Side-chain swaps in a minibinder against a putative pre-16S rRNA nuclease

The target, a putative pre-16S rRNA nuclease from Actinomycetota, or possibly one domain of it: MITKGRRLALDYGLVRIGVAVSDPDGQFVFPVTTLDSSDWESGLSDLIVEYSPVTLYIGYPITLTGNVGSAANLARDFAIEVSEKFHGPIRLIDERLSTKSAAMQLRDGGKREREARKEIDAVAASVLLEQALMTEKNTGQLAGSEIS

The starting binder, a helical design of 94 residues: NRLARELFKAADIYGGLVEDHLKNPESDPEFFIYYLLLDFAYRQSKKIYEYLKERGELTEEEEREYQRIKRLYKEGSKEYKRKARREARREARQ

Computed backbone of the complex, before any changes:
């Protein structure tokens, strides 16, 4: 049984964290902002206050070969830190399961992509959230996996 | 509303990136990234556009922005499908 309310998605990266939010019914997904990976705590707290999400989704990058190595460990550590600030469900999303989101994370873009990095990161989080909402509707269960 | 305006701005940026690559056609992964970003922005923009239009709350600027996004999405989609078919044929020959 899935709690009704906004979902917030965080697309974890080494430098920046893309943020997206849904409406309470899960009909629309919006790119919101980007947080600095080295200084995210107050920004996340503000977002939680503003949107009052019932569930957080955290995406983590995986290489094209499916290696879960150090990048996945960093995202899991991030999610553990987030769990100290947010007491509802936190779900880790394997970005391989979203080829669109994975492609956005794996490419070093051209000059124009660098100029749009904030928007790209926020839309990557939005794609992640869109797929998670589809999984909720199709299965009746939260997408992704628990932290532990 | 604020989130709708941010979405239209994002779609305009992604549409421009797709358009630039269409003018300088090179086979590379950057086009697929830009197209995926535009695809997302277009799909959400369409939902918001239809919602606002039914309520009579759509501005002329929003109408123009949506129509531009829609045009660029259609152009990018044709090129995306063309590239996908070429890749499938290449793999089948291997």
């Amino acid at each position: 049984m899935i709690t009704k309310g906004r979902r917030l998605a965080l697309d974890y990266g080494l430098v920046r964290i893309g943020v997206a939010v849904s409406d309470p019914d899960g009909q629309f997904v919006f790119p919101v902002t980007t947080l600095d990976s080295s200084d995210w705590e107050s920004g996340l707290s503000d977002l939680i206050v503003e949107y009052s999400p019932v569930t957080l989704y955290i995406g983590y990058p995986i290489t094209l070969t499916g290696n879960v190595g150090s990048a996945a460990n960093l995202a899991r550590d991030f999610a553990i830190e987030v769990s100290e600030k947010f007491h509802g469900p936190i779900r880790l999303i394997d970005e391989r399961l979203s080829t669109k989101s994975a492609a956005m994370q794996l490419r070093d873009g051209g000059k124009r992509e660098r100029e749009a990095r904030k928007e790209i990161d926020a839309v990557a989080a939005s794609v992640l959230l869109e797929q998670a909402l589809m999984t909720e509707k199709n299965t009746g269960q939260l997408a992704g996996s628990e932290i532990s | 509303n604020r989130l709708a305006r941010e979405l239209f701005k994002a779609a305009d940026i992604y549409g421009g990136l797709v358009e630039d690559h269409l003018k300088n056609p090179e086979s590379d992964p950057e086009f697929f990234i830009y197209y995926l970003l535009l695809d997302f922005a277009y799909r959400q923009s369409k939902k918001i556009y239809e919602y606002l239009k039914e309520r009579g709350e759509l501005t002329e600027e929003e109408e123009r922005e949506y129509q531009r996004i829609k045009r660029l999405y259609k152009e990018g989609s044709k090129e995306y499908k063309r590239k996908a078919r070429r890749e499938a044929r290449r793999e089948a020959r291997q």

The target site combines a strand and loop region around F28 to V32 with a helical surface between T99 and E130. Every structure and binding effect here is a computed prediction, however plausible, and none is measured. Each trial modifies the best design so far, called the incumbent.

1. What is the verdict on L to Y at position 3, E to R at 30, Y to W at 34 and K to Y at 47? These span the binder's first two helices and have no known partners, since the starting design cannot be placed reliably on the target. Prediction: detrimental. The variant has no reliable placement either, so contacts cannot explain the drop. The start remains the incumbent.

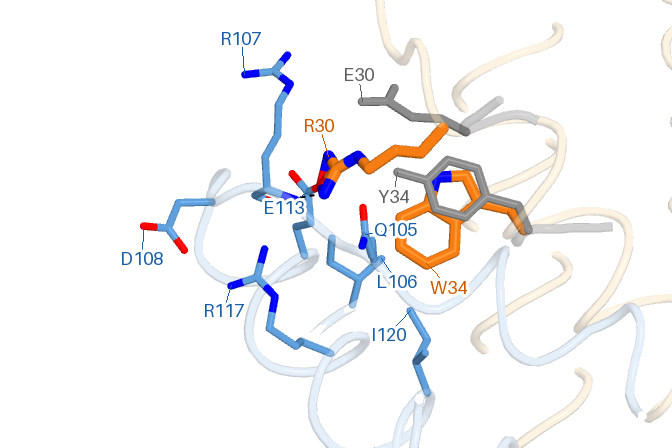
E to R at 30 and Y to W at 34 near target L106, E113 and I120, with old side chains gray, new ones orange and target residues blue. Throughout, dashed lines are the polar contacts of just the one model drawn; only those that persist from model to model count as bonds in the text.

2. Do F to Y at position 40 and Q to W at 44 give better affinity than the incumbent has? Both sit in the second helix, with no established contacts. Prediction: no, poorer affinity. The added aromatic bulk brings no settled binding mode, leaving the cause unclear, and neither swap is kept.

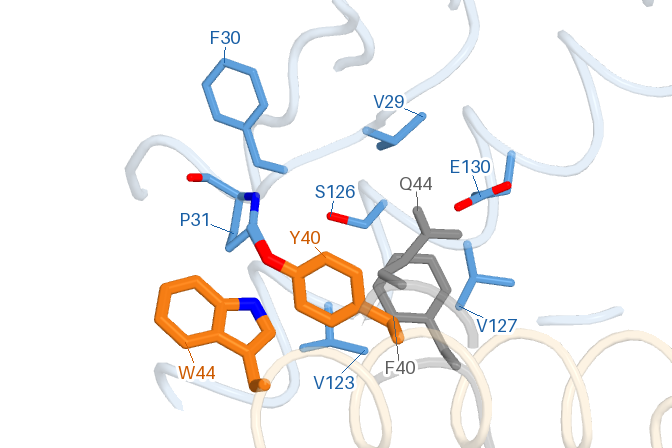
F to Y at 40 and Q to W at 44, with target V29, S126, V127 and E130.

3. Can I order E to Q at position 6, Y to I at 14, P to E at 29 and E to A at 75 without worrying about losing binding? These cover three helices, again with no known partners. Prediction: yes, binding should improve greatly. A well-defined complex appears. Binder Q6 hydrogen-bonds to the backbone of target P31 and V32, while binder I14 rests against target I120 and V123. A neutral amide plausibly suits the strand, and an aliphatic side chain the hydrophobic patch. Binder E29 and A75 make no lasting contact, though removing proline may steady the second helix. Credit cannot be divided, and all four swaps enter the new incumbent.

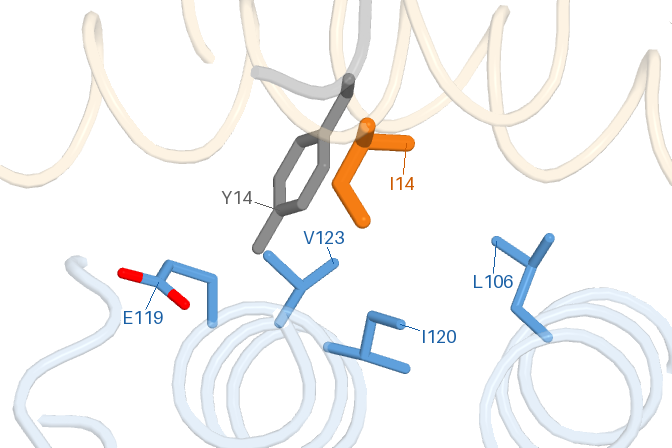
Y to I at 14, with target L106, E119, I120 and V123.

4. True or false: L to I at position 3 and Y to N at 51 would boost affinity. Binder L3 lies against target V21, F30 and Y51, and the binder's own Y51 against target F28. Prediction: false; affinity falls sharply. The binder can no longer be placed reliably. Small, polar asparagine is probably a poor substitute for a ring beside target F28, though the isoleucine may contribute. The incumbent stands.

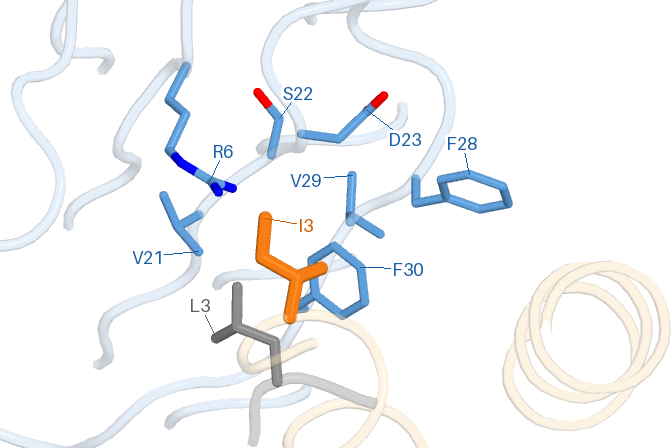
L to I at 3, laid onto the earlier design's pose, with target V21, F28 and F30.

5. How do Q to F at position 6, I to V at 33, K to F at 47 and Y to F at 51 rate for affinity: positive, negative or null? Binder Q6 bonds to the target's strand backbone, and I33 touches target A102. Binder K47 and Y51 meet target F28, with K47 also bonding to target Q27's backbone. Prediction: strongly negative, most likely. No dependable pose survives. Phenylalanine side chains cannot make either hydrogen bond, which may be part of the cost. Nothing carries forward.

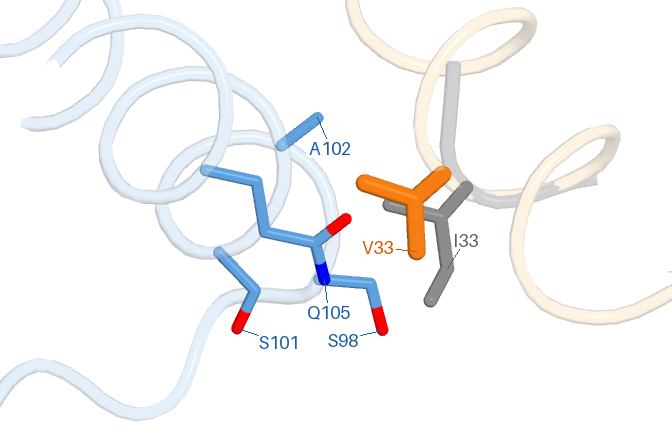
I to V at 33, laid onto the earlier design's pose, with target S101, A102 and Q105.

6. Are L to G at position 3, L to Y at 17, Y to V at 34 and L to S at 36 a gain, a loss or a wash? Binder L3 covers target V21, F30 and Y51, and L17 meets target L106, R112, E113 and I120. Binder Y34 touches target L106, while L36 skims target S98 and T99. Prediction: a large loss. Binder Y17 hydrogen-bonds to target E113 but gives up the other partners. Binder V34 keeps target L106, while G3 and S36 hardly reach the target. Thinner hydrophobic packing probably outweighs the new bond, and the swaps are dropped.

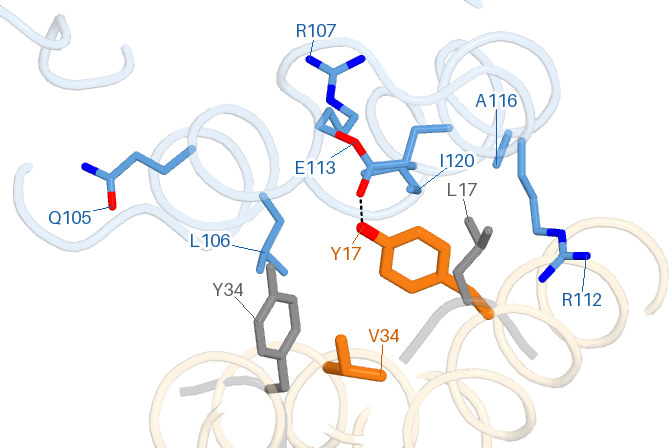
L to Y at 17 and Y to V at 34, with target L106, R112, E113 and I120.

7. What is the verdict on S to A at position 27 and I to V at 48? Binder S27 sits in a loop with no regular target partner, while I48, in the second helix, lies against target F28 and F30. Prediction: highly beneficial. Binder V48 keeps both rings, and A27 stays off the interface. Elsewhere, binder I13 gains target A116 and I33 gains target A103 and L106, while I14, L17 and L37 each shed some contact. The smaller valine may let the helices settle better, but a loop effect is also possible. Both swaps join the incumbent.

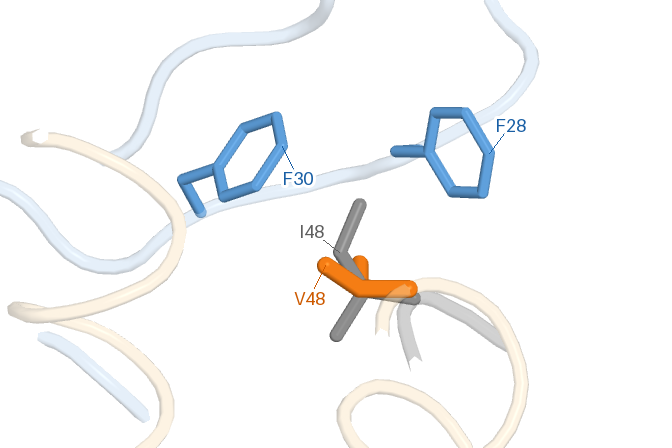
I to V at 48, with target F28 and F30.

8. Do L to P at position 3 and D to E at 20 give better affinity than the incumbent has? Binder L3 touches target V21, F30 and Y51, and D20 forms a salt bridge with target R112. Prediction: no, about equal affinity. Binder E20 preserves the bridge, and P3 retains only target F30. Binder R2 loses its salt bridge to target E50, and Q6 its bond to target V32. These contacts therefore seem dispensable here, and proline may be tolerated because it falls in the helix's first turn. The incumbent stays.

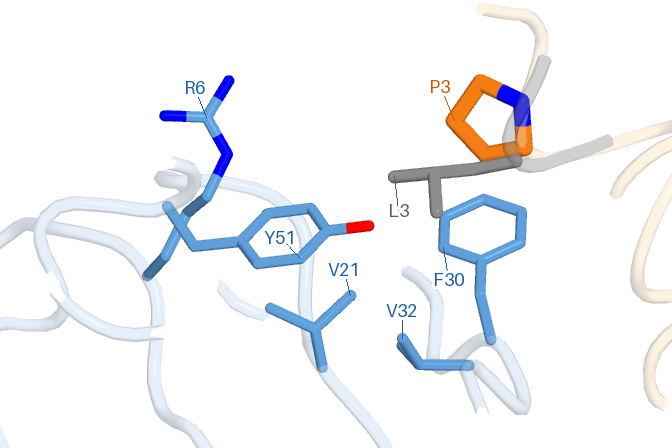
L to P at 3, with target V21, F30 and Y51.

9. Can I order L to M at position 3, D to P at 20, L to V at 36 and L to F at 37 without risking binding? Binder L3 sits at target V21, F30 and Y51, D20 pairs with target R112, L36 has no stable partner, and L37 meets target T99 and V123. Prediction: no, binding likely drops steeply. Binder F37 spreads across target A102, A103, L106, I120 and V123, but M3 keeps only target F30 and P20 loses the salt bridge. Proline late in the helix may distort it, and the bulky ring may displace neighbors. The set is discarded.

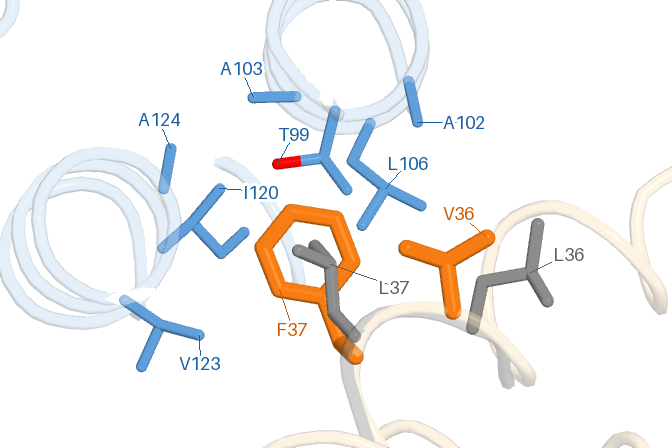
L to F at 37 and L to V at 36, with target A103, L106, I120 and V123.

10. True or false: L to I at position 3, A to M at 4, E to P at 30 and Q to T at 44 would boost affinity. Binder L3 touches target V21, F30 and Y51, A4 grazes target F30, and E30 meets target L106. Binder Q44 lies on target V29 and hydrogen-bonds to target E130. Prediction: false; affinity goes down. Binder I3 keeps only target F30, M4 has no lasting contact, and P30 shifts to target M104. Binder T44 loses the bond, probably being too short to reach. The incumbent is unchanged.

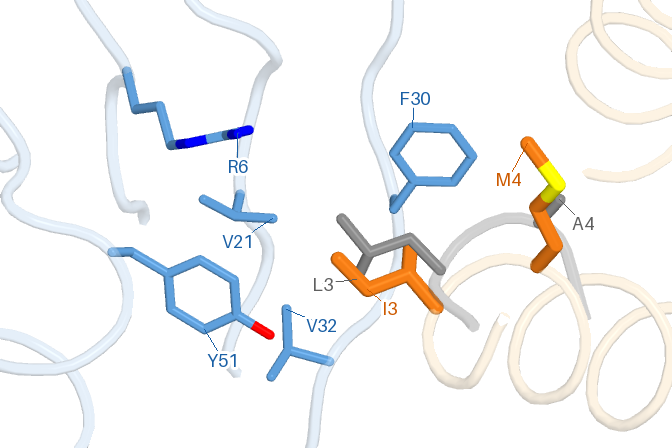
L to I at 3 and A to M at 4, with target V21, F30 and Y51.

11. How do R to Q at position 2, L to V at 7, L to F at 17 and K to I at 47 rate for affinity? Binder R2 pairs with target E50, L7 covers target F30 and P31, and L17 meets target R112, E113 and I120. Binder K47 engages target F28 and the Q27 backbone. Prediction: strongly negative, most likely. Binder Q2 lets go, V7 loses target P31, F17 trades target I120 for A116, and I47 keeps target F28 without the backbone bond. These losses may add up despite new salt bridges elsewhere. None is kept.

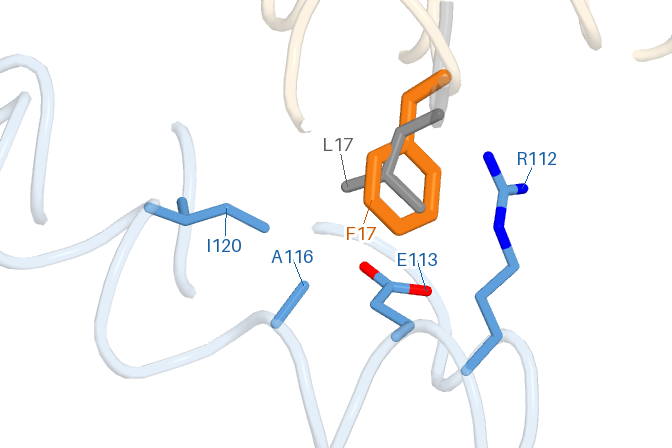
L to F at 17, with target R112, E113, A116 and I120.

12. Are R to A at position 2, A to G at 10, L to I at 37 and K to M at 47 a gain, a loss or a wash? Binder R2 pairs with target E50, A10 touches target E119, L37 meets target T99 and V123, and K47 engages target Q27 and F28. Prediction: a heavy loss. The salt bridge and backbone bond vanish, binder G10 scarcely reaches its partner, and I37 trades target T99 for M104. Glycine may loosen the helix, and binder E30 now approaches target E113, risking repulsion. The incumbent holds.

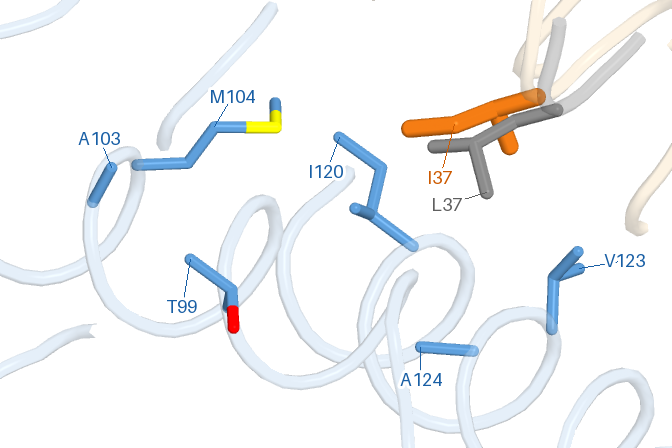
L to I at 37, with target T99, M104 and V123.

13. What is the verdict on I to V at position 13 and H to K at 21? In the first helix, binder I13 rests on target A116 and E119, and H21 brushes target E113. Prediction: neutral. Binder V13 keeps both partners, and K21 forms a salt bridge with target E113. An exposed bridge may be worth little, or be offset by binder E30 nearing the same glutamate. Neither swap is adopted.

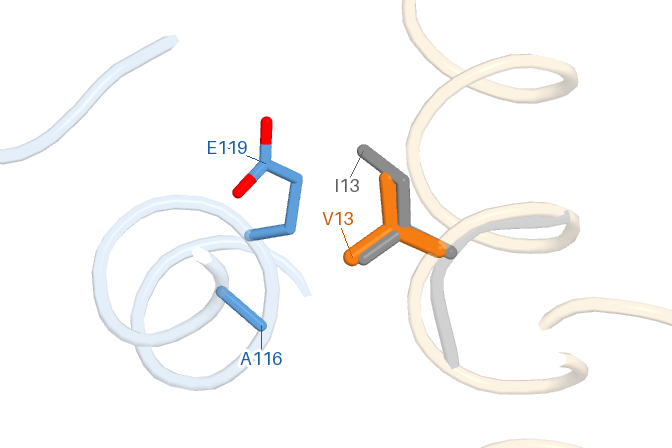
I to V at 13, with target A116 and E119.

14. Do L to R at position 3, Q to E at 6, L to M at 37 and Y to F at 51 give better affinity than the incumbent has? Binder L3 touches target V21, F30 and Y51, and Q6 bonds to target V32's backbone. Binder L37 meets target T99 and V123, and binder Y51 meets target F28. Prediction: no, far poorer affinity. Binder R3 hydrogen-bonds to target Y51, E6 disengages, M37 trades target T99 for I120, and F51 keeps target F28. New charges beside a hydrophobic patch may be costly, though no swap is tested alone. All are dropped.

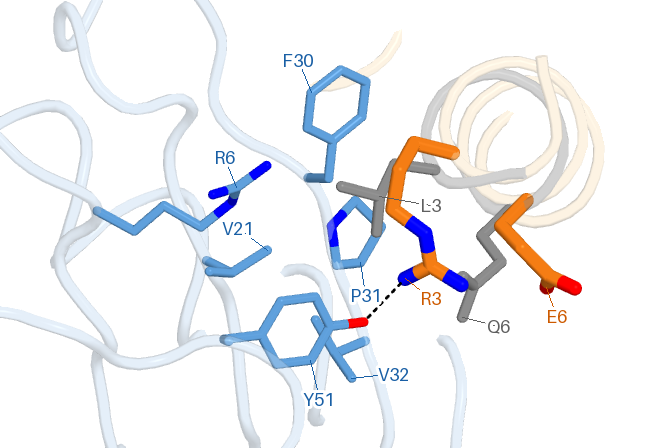
L to R at 3 and Q to E at 6, with target F30, V32 and Y51.

15. Can I order L to E at position 7, I to P at 13, I to L at 33 and F to L at 40 without risking binding? Binder L7 covers target F30 and P31, I13 meets target A116 and E119, and I33 meets target A102, A103 and L106. Binder F40 spans target V29, S126, V127 and E130. Prediction: no, binding likely drops severely. The pose becomes uncertain. A charge against a ring, a mid-helix proline and a smaller residue at 40 are all plausible causes. The incumbent remains.

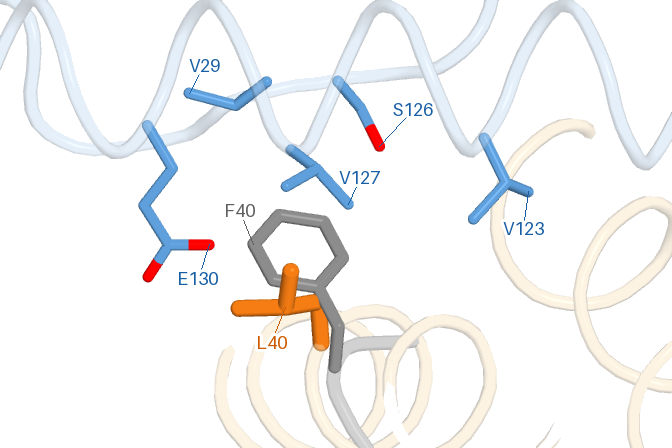
F to L at 40, with target V29, S126, V127 and E130.

16. True or false: L to V at position 3, A to H at 10, L to M at 37 and Q to L at 44 would boost affinity. Binder L3 touches target V21, F30 and Y51, A10 touches target E119, L37 meets target T99 and V123, and Q44 engages target V29 and E130. Prediction: false; affinity plunges. No reliable complex emerges. Histidine may crowd a space suited to alanine, and leucine cannot hydrogen-bond to target E130. These swaps are not kept.

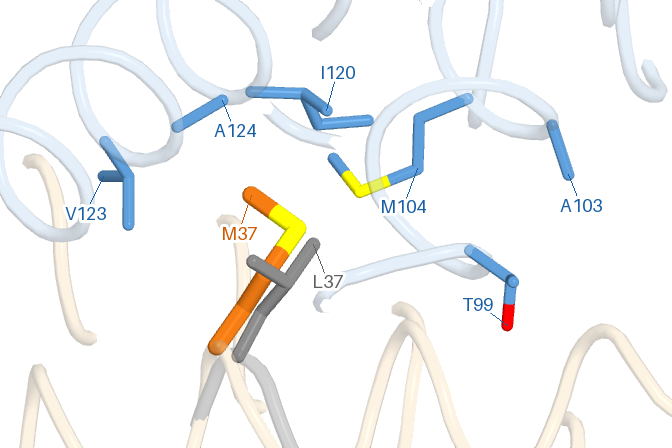
L to M at 37, with target T99, I120 and V123.

The best design is the incumbent from trial 7, predicted to bind far better than the start and with a well-defined interface. It carries Q6, I14, A27, E29, V48 and A75.

Its sequence: NRLARQLFKAADIIGGLVEDHLKNPEADEEFFIYYLLLDFAYRQSKKVYEYLKERGELTEEEEREYQRIKRLYKAGSKEYKRKARREARREARQ

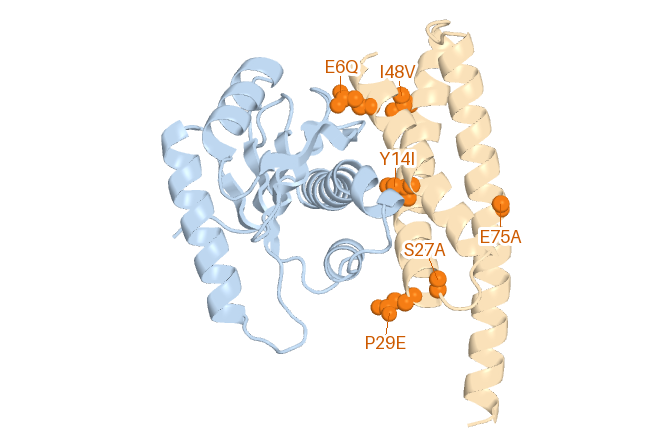
The whole final complex, with the target pale blue, the binder pale orange and side chains that differ from the start as orange spheres.

What does this target want from a binder? The predictions favor two helices presenting mostly hydrophobic side chains. Binder L7, V48 and Y51 cover the target's F28 and F30 region, and aromatic F40 spans its strand and helix. Aliphatic binder I14, L17, I33 and L37 fit the target's helical surface, with small A10 against target E119. Around them, binder Q6 and K47 bond to target backbone, Q44 to target E130 and Y34 to target E113, while an acid at 20 pairs with target R112.

Binder positions 3, 13, 20 and 21 accept some change. The predictions disfavor sets that put proline or glycine well inside the first helix, add charge beside target F30, place a ring at binder position 17, or replace binder L37, Q44, K47 or Y51. Each of these warnings rests on combined swaps, so none is established alone. An extra salt bridge or hydrogen bond does not guarantee better predicted binding.